The target is a DUF1902 domain-containing protein from Hyphomicrobiales.

Target sequence: MSEKLRVICYQDHGVWLAQALEHDICVQADSLDDLYGRLEVAVRLESESGGLDNIAPAPAHFQRMWDKKAGSYTPMSANSDHYEMALAA

Starting minibinder: SRKKFPEIKIPAKGKEMQREILKILKKLSPEERVDFLKEVAEENADSDGIIFLELDIDENGNLNFSFYFPIN

Modelled complex:
């Protein structure tokens, strides 16, 4: 079974935090590289431990933050399947 | 810390930025693509302080990152 999580990363008092939206998973680190690694480990562990379905959504504040700001952003993936159409322009 | 891609400059404009990122991604290995997107996202976080991303979890438990970049 595949699943997609939206994640907000932000700083609070000099510490990076990553908060997933669909499931209340949060990690922190002193650098973004550490943050991404810790996020990956946390999501993998929760997915393996009993699946993400049992974890309630993040506090509503994060959904509101996404709704206010992410519309000014465009997604880009490392997956190569998405490149070909953009390069034709 | 040092940038992994110091010689690459990306114009900070919506579609033009997106096109330049995609051109660079096509030239990179899969590992380099993830690292590049992380570095670009970090640079844009400094302008606005927040990074938006998605994790895609496949049936085997593999995680794939998709990063969001400013349009404006």
């Amino acid at each position: 079974m595949s699943e997609k999580l939206r994640v907000i990363c932000y700083q609070d008092h000099g510490v990076w935090l990553a908060q997933a939206l669909e499931h209340d998973i949060c990690v922190q680190a002193d650098s973004l590289d550490d943050l991404y690694g810790r996020l990956e480990v946390a999501v993998r562990l929760e997915s393996e431990s009993g699946g993400l379905d049992n974890i309630a959504p993040a506090p509503a504040h994060f959904q509101r933050m996404w709704d206010k700001k992410a519309g000014s952003y465009t997604p880009m993936s490392a997956n190569s399947d998405h490149y070909e159409m953009a390069l034709a322009a | 810390s040092r940038k992994k891609f110091p010689e690459i400059k990306i114009p900070a404009k919506g579609k033009e930025m997106q096109r330049e990122i995609l051109k660079i991604l096509k030239k990179l290995s899969p590992e380099e693509r993830v690292d590049f997107l992380k570095e670009v996202a970090e640079e844009n976080a400094d302008s606005d302080g927040i990074i938006f991303l998605e994790l895609d979890i496949d049936e085997n438990g593999n995680l794939n990152f998709s990063f969001y970049f400013p349009i404006n």

All structures and binding outcomes here were computed, and none came from a measurement.

The first variant, Lys38Asp with Leu55Tyr, was expected to reduce affinity sharply. In the starting binder, helix residue Lys38 lay against target Tyr36, while strand residue Leu55 paired with the backbone of target Leu5 and touched Val7, Leu39 and Val43. The variant could not be placed reliably. Tyrosine may have been too bulky there, but the charge reversal could also have been responsible.

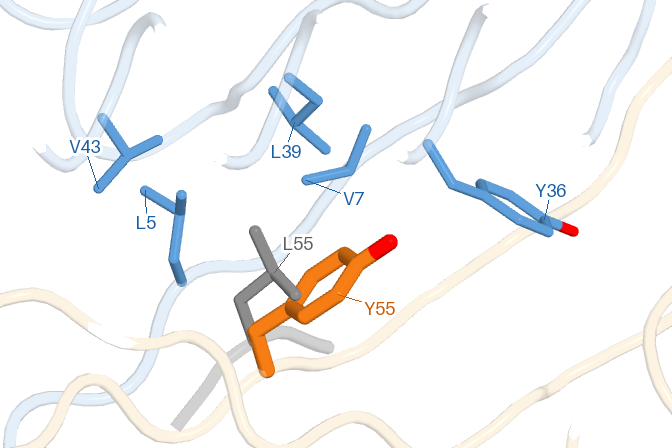
Leu55Tyr near target Leu5, Val7, Leu39 and Val43, with the old side chain gray, the new one orange and target residues blue. Only one of the repeated predictions is pictured each time, with dashes for its possible hydrogen bonds; the text counts only contacts that most of the models share.

Combining Lys38Gln, Phe67Leu and Tyr68Asp was expected to reduce affinity. Binder Phe67 had touched target Tyr36 and paired with the Met76 backbone, and binder Tyr68 had rested against target Trp66, Tyr73 and Pro75. The binder shifted and these contacts disappeared, as did that of position 38 with target Tyr36. Removing neighboring aromatic rings plausibly loosened this strand.

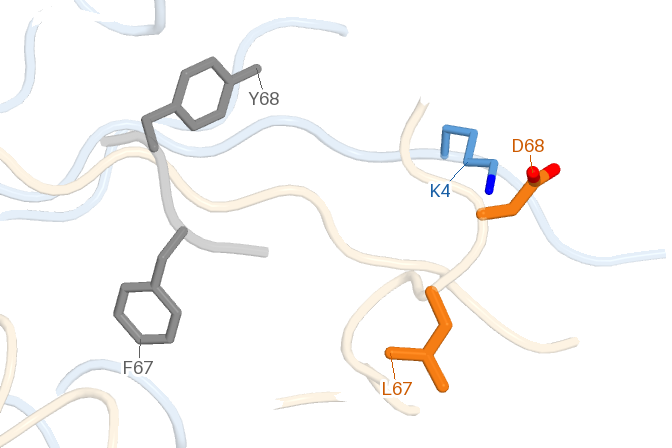
Tyr68Asp and Phe67Leu with target Lys4, the old binder superimposed on the new pose.

Glu59Lys with Gly61Ser left predicted affinity about the same. The binder's loop lost its contact with target Met1, but serine kept glycine's backbone hydrogen bond to target Arg44, an interaction that needs no side chain.

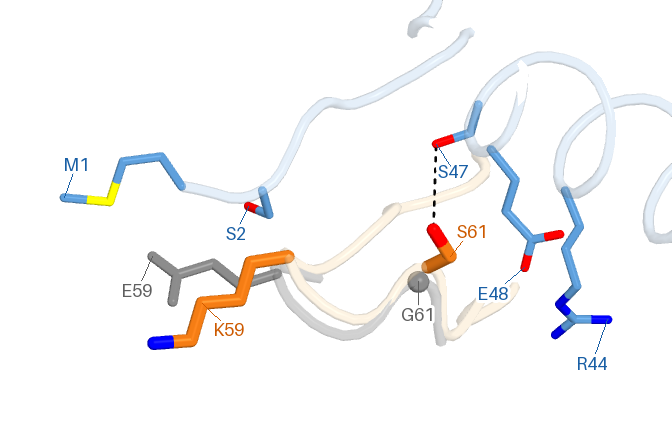
Gly61Ser and Glu59Lys near target Met1, Arg44 and Ser47.

A reduction in affinity was expected from Leu63Ala, Tyr68Asn and Pro70Ile together. Alanine hardly reached target Glu40, which leucine had contacted. Asparagine kept target Tyr73 and Pro75 but lost Trp66, and isoleucine met Tyr73 as proline had. The smaller side chains at 63 and 68 probably covered less of the target.

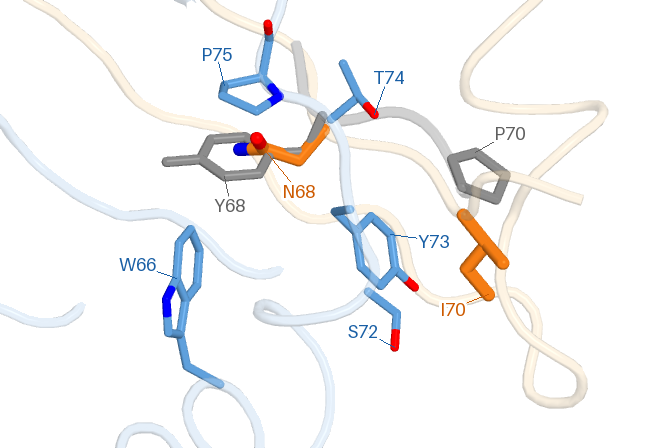
Tyr68Asn and Pro70Ile beside target Trp66, Tyr73 and Pro75.

Val34Thr with Leu63Phe was expected to enhance affinity, and this variant became the running best. On the binder's second strand, Phe63 extended leucine's contact with target Glu40 to Val43 and Arg44. A broad ring can cover both valine and the nonpolar stems of charged side chains. Thr34 only grazed target Ala78, so phenylalanine seemed the likelier contributor, though it was not tested alone.

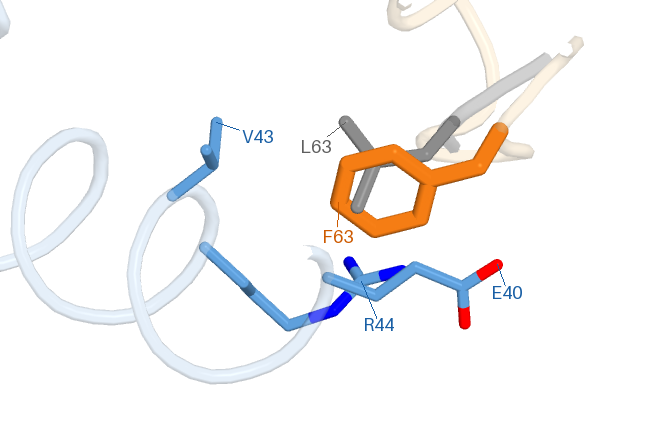
Leu63Phe against target Glu40, Val43 and Arg44.

Leu53Phe alone was expected to enhance affinity further and was carried forward. This residue of the binder's first strand kept its backbone pairing with target Val7 and its contacts with Val7 and Tyr36, and now also reached Leu39. The ring apparently filled the hydrophobic space between the target's strand and helix more completely.

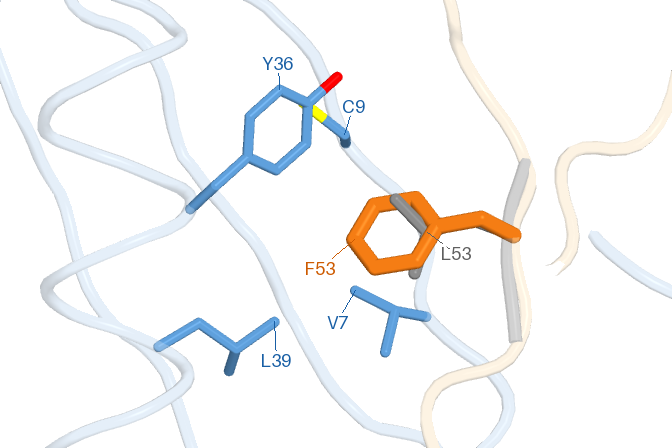
Leu53Phe among target Val7, Cys9, Tyr36 and Leu39.

For Thr34Asp, the expectation was a large reduction in affinity. Both side chains merely brushed target Ala78, so direct contacts did not explain it. Elsewhere, binder Lys26 lost a salt bridge to target Glu84, and binder Leu22 lost contact with target Tyr83. Aspartate, charged and poorly suited to helices, may have disturbed the binder's helical packing.

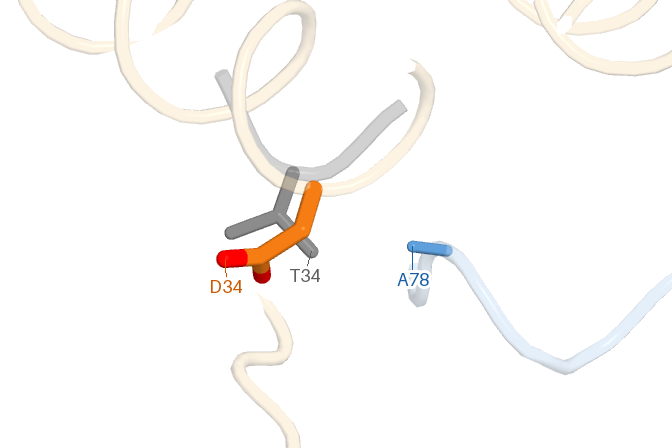
Thr34Asp beside target Ala78.

Ile8Val, Asn44Gln and Asp56Glu were together expected to enhance affinity, giving a new running best. Binder position 8 stayed out of steady contact, and Gln44 came just within reach of target Tyr73. Glu56 kept aspartate's contact with target Lys4 and added a hydrogen bond to Ser2, perhaps through its extra length. Contacts also rearranged around binder Asp48 and Ile50, so no single change could be credited.

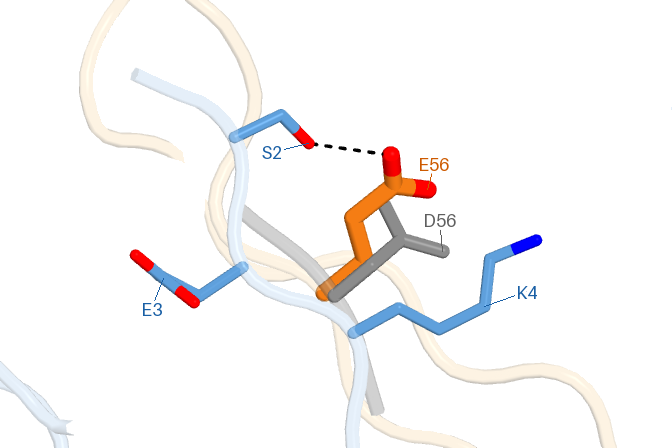
Asp56Glu near target Ser2, Glu3 and Lys4.

Leu37Met with Glu42Tyr, both in the binder's second helix, was expected to reduce affinity. Methionine kept target Met76 and traded Ser77 for Ala78, while tyrosine kept Leu32 and added Trp16. These contacts offered no clear explanation, although binder Ile50 lost its hold on target Ile8 and Met65.

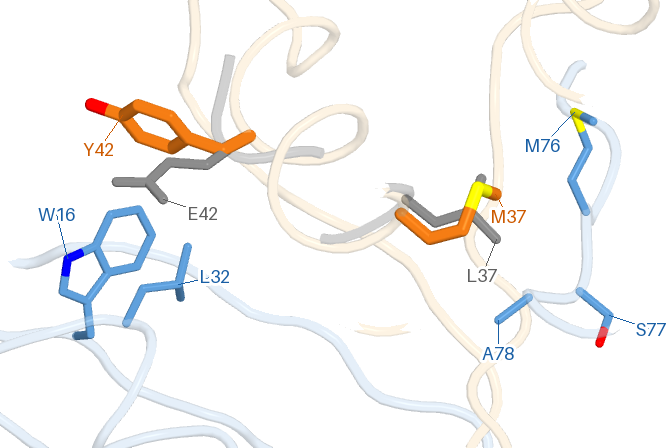
Leu37Met and Glu42Tyr with target Trp16, Leu32, Met76 and Ala78.

Affinity was expected to be reduced by Glu54Ile with Phe69Ile. Position 54 still touched target Lys4 and Arg6, and position 69 still paired with the target Thr74 backbone and touched Met76. With the partners unchanged, the cause was uncertain, but isoleucine could not complement the two basic residues as glutamate could.

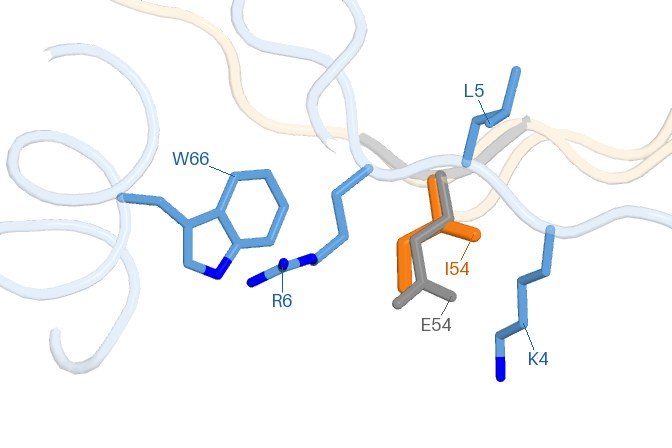
Glu54Ile beside target Lys4 and Arg6.

Thr34Val with Phe53Pro was expected to reduce affinity greatly, and no dependable binding arrangement emerged. Valine had been tolerated at 34 in the starting binder, which pointed to the proline. It removed the ring that met target Val7, Tyr36 and Leu39, and it lacks the backbone NH used in strand pairing.

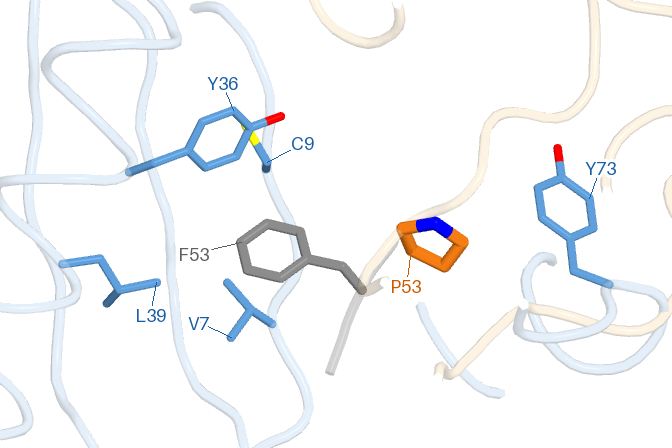
Phe53Pro near target Val7, Tyr36 and Leu39, the variant superimposed on the earlier pose.

Little change in affinity was expected from Ile51Val with Ile57Tyr, and the running best stood. Both positions kept their backbone bonds, to target Cys9 and Glu3 respectively. Valine lost side-chain contact with target Cys9 and Leu32, while tyrosine exchanged Val43 for Arg44, Ser47 and a hydrogen bond to Glu48. Gains and losses may have cancelled.

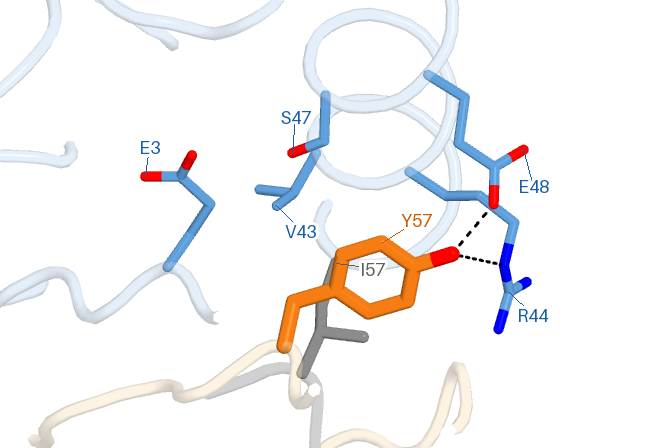
Ile57Tyr with target Val43, Arg44, Ser47 and Glu48.

The variant carrying Arg33Val and Phe53Ile was expected to reduce affinity substantially. Valine still touched target Ala78 but could not make arginine's hydrogen bond to its backbone. Isoleucine stayed paired with target Val7 yet missed Tyr36 and Leu39. This fitted a need for reach at 53, although the lost hydrogen bond may have shared the cost.

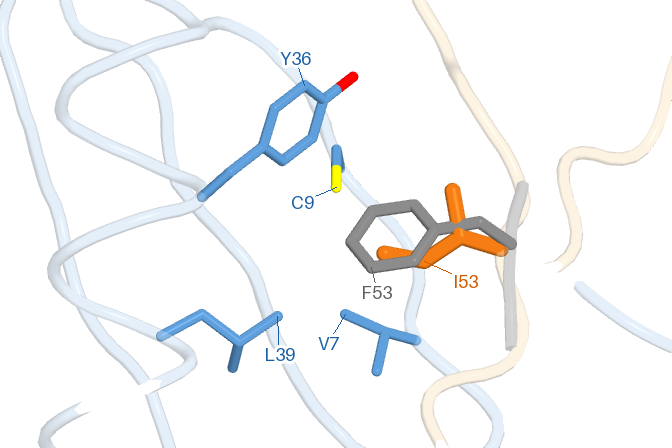
Phe53Ile among target Val7, Tyr36 and Leu39.

Leu55Gln was expected to leave affinity essentially unchanged and was not kept. Glutamine preserved both the backbone pairing with target Leu5 and the contact with Leu39. The position thus accepted a flexible polar side chain, suggesting that any difficulty with the earlier tyrosine lay in bulk rather than polarity.

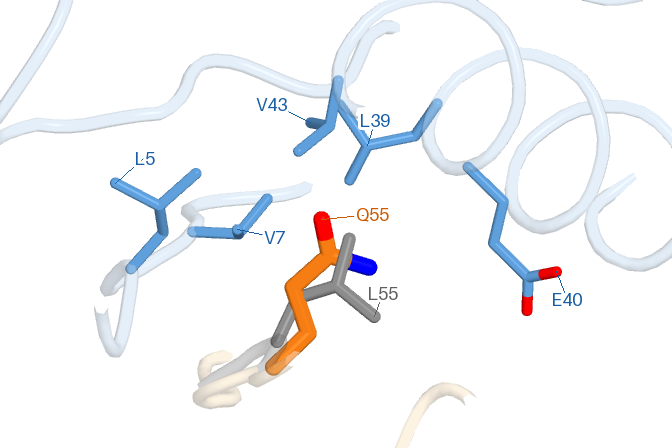
Leu55Gln near target Leu5, Val7 and Leu39.

Tyr68Pro by itself was expected to bring a steep reduction in affinity. Of tyrosine's partners on the target, Trp66, Tyr73, Thr74 and Pro75, only Trp66 remained. The binder shifted, and its Ile21 and Leu22 left target Met76. Proline probably both removed aromatic packing and distorted the strand between binder Phe67 and Phe69, which had paired with the target backbone.

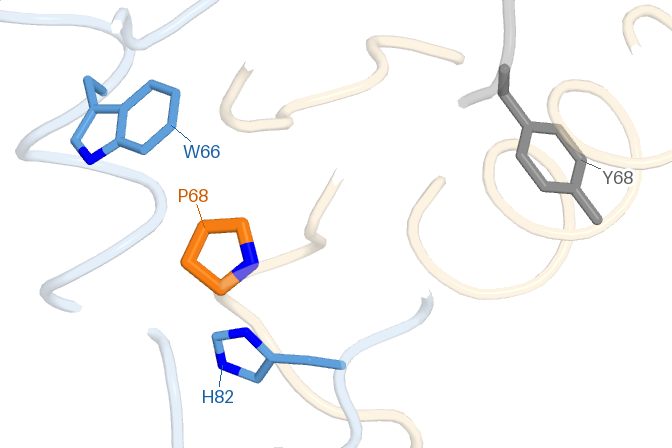
Tyr68Pro with target Trp66 and His82, the old binder superimposed on the new pose.

Gln18Arg with Phe65Tyr was expected to enhance affinity, and both changes were kept. Tyr65 retained phenylalanine's contacts with target Tyr36 and Glu40 and added a hydrogen bond to Glu40. Arg18 had no lasting contact, where glutamine had grazed target Met76. The new hydroxyl was therefore the more plausible source of the gain, though the pair was not separated.

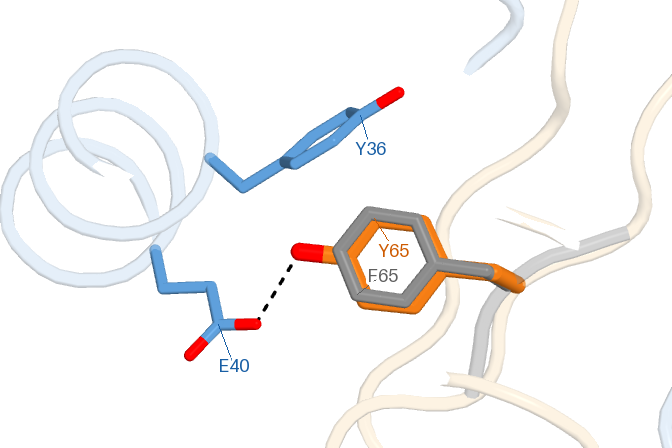
Phe65Tyr beside target Tyr36 and Glu40.

That variant was the best overall, with a confidently modelled interface and a predicted affinity far above that of the start. It carried Ile8Val, Gln18Arg, Val34Thr, Asn44Gln, Leu53Phe, Asp56Glu, Leu63Phe and Phe65Tyr.

Final minibinder: SRKKFPEVKIPAKGKEMRREILKILKKLSPEERTDFLKEVAEEQADSDGIIFFELEIDENGNFNYSFYFPIN

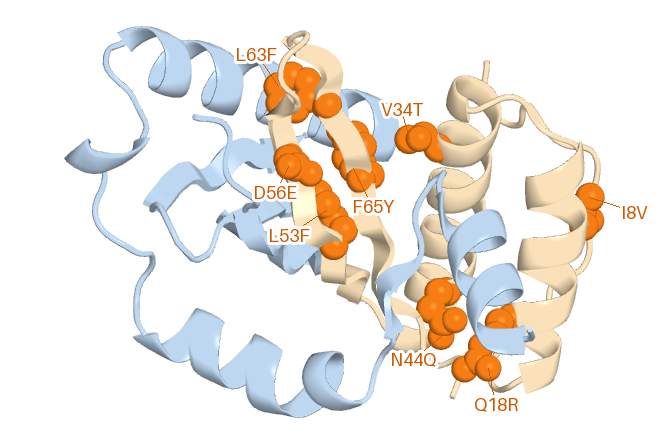
The final complex, with the target pale blue, the binder pale orange and side chains that differ from the start as orange spheres.

The predictions favored a binder that paired with two target strands: binder positions 51, 53 and 55 with target Cys9, Val7 and Leu5, and binder 67 and 69 with target Met76 and Thr74. Aromatic side chains carried much of the packing. Binder Phe53 met target Val7, Tyr36 and Leu39, Phe63 covered target Glu40, Val43 and Arg44, and Tyr65 offered a hydroxyl to target Glu40. Binder Tyr68 and Phe52, the latter never varied, lay against target Trp66 and Tyr73.

Glutamates at binder 54 and 56 appeared to suit the region around target Lys4 and Arg6, while 55, 59 and 61 allowed some latitude. The predictions argued against proline in the paired strands and aspartate at 34 and, less directly because the changes came in combination, against smaller side chains at 53, 63, 67 and 68 or losing binder Arg33.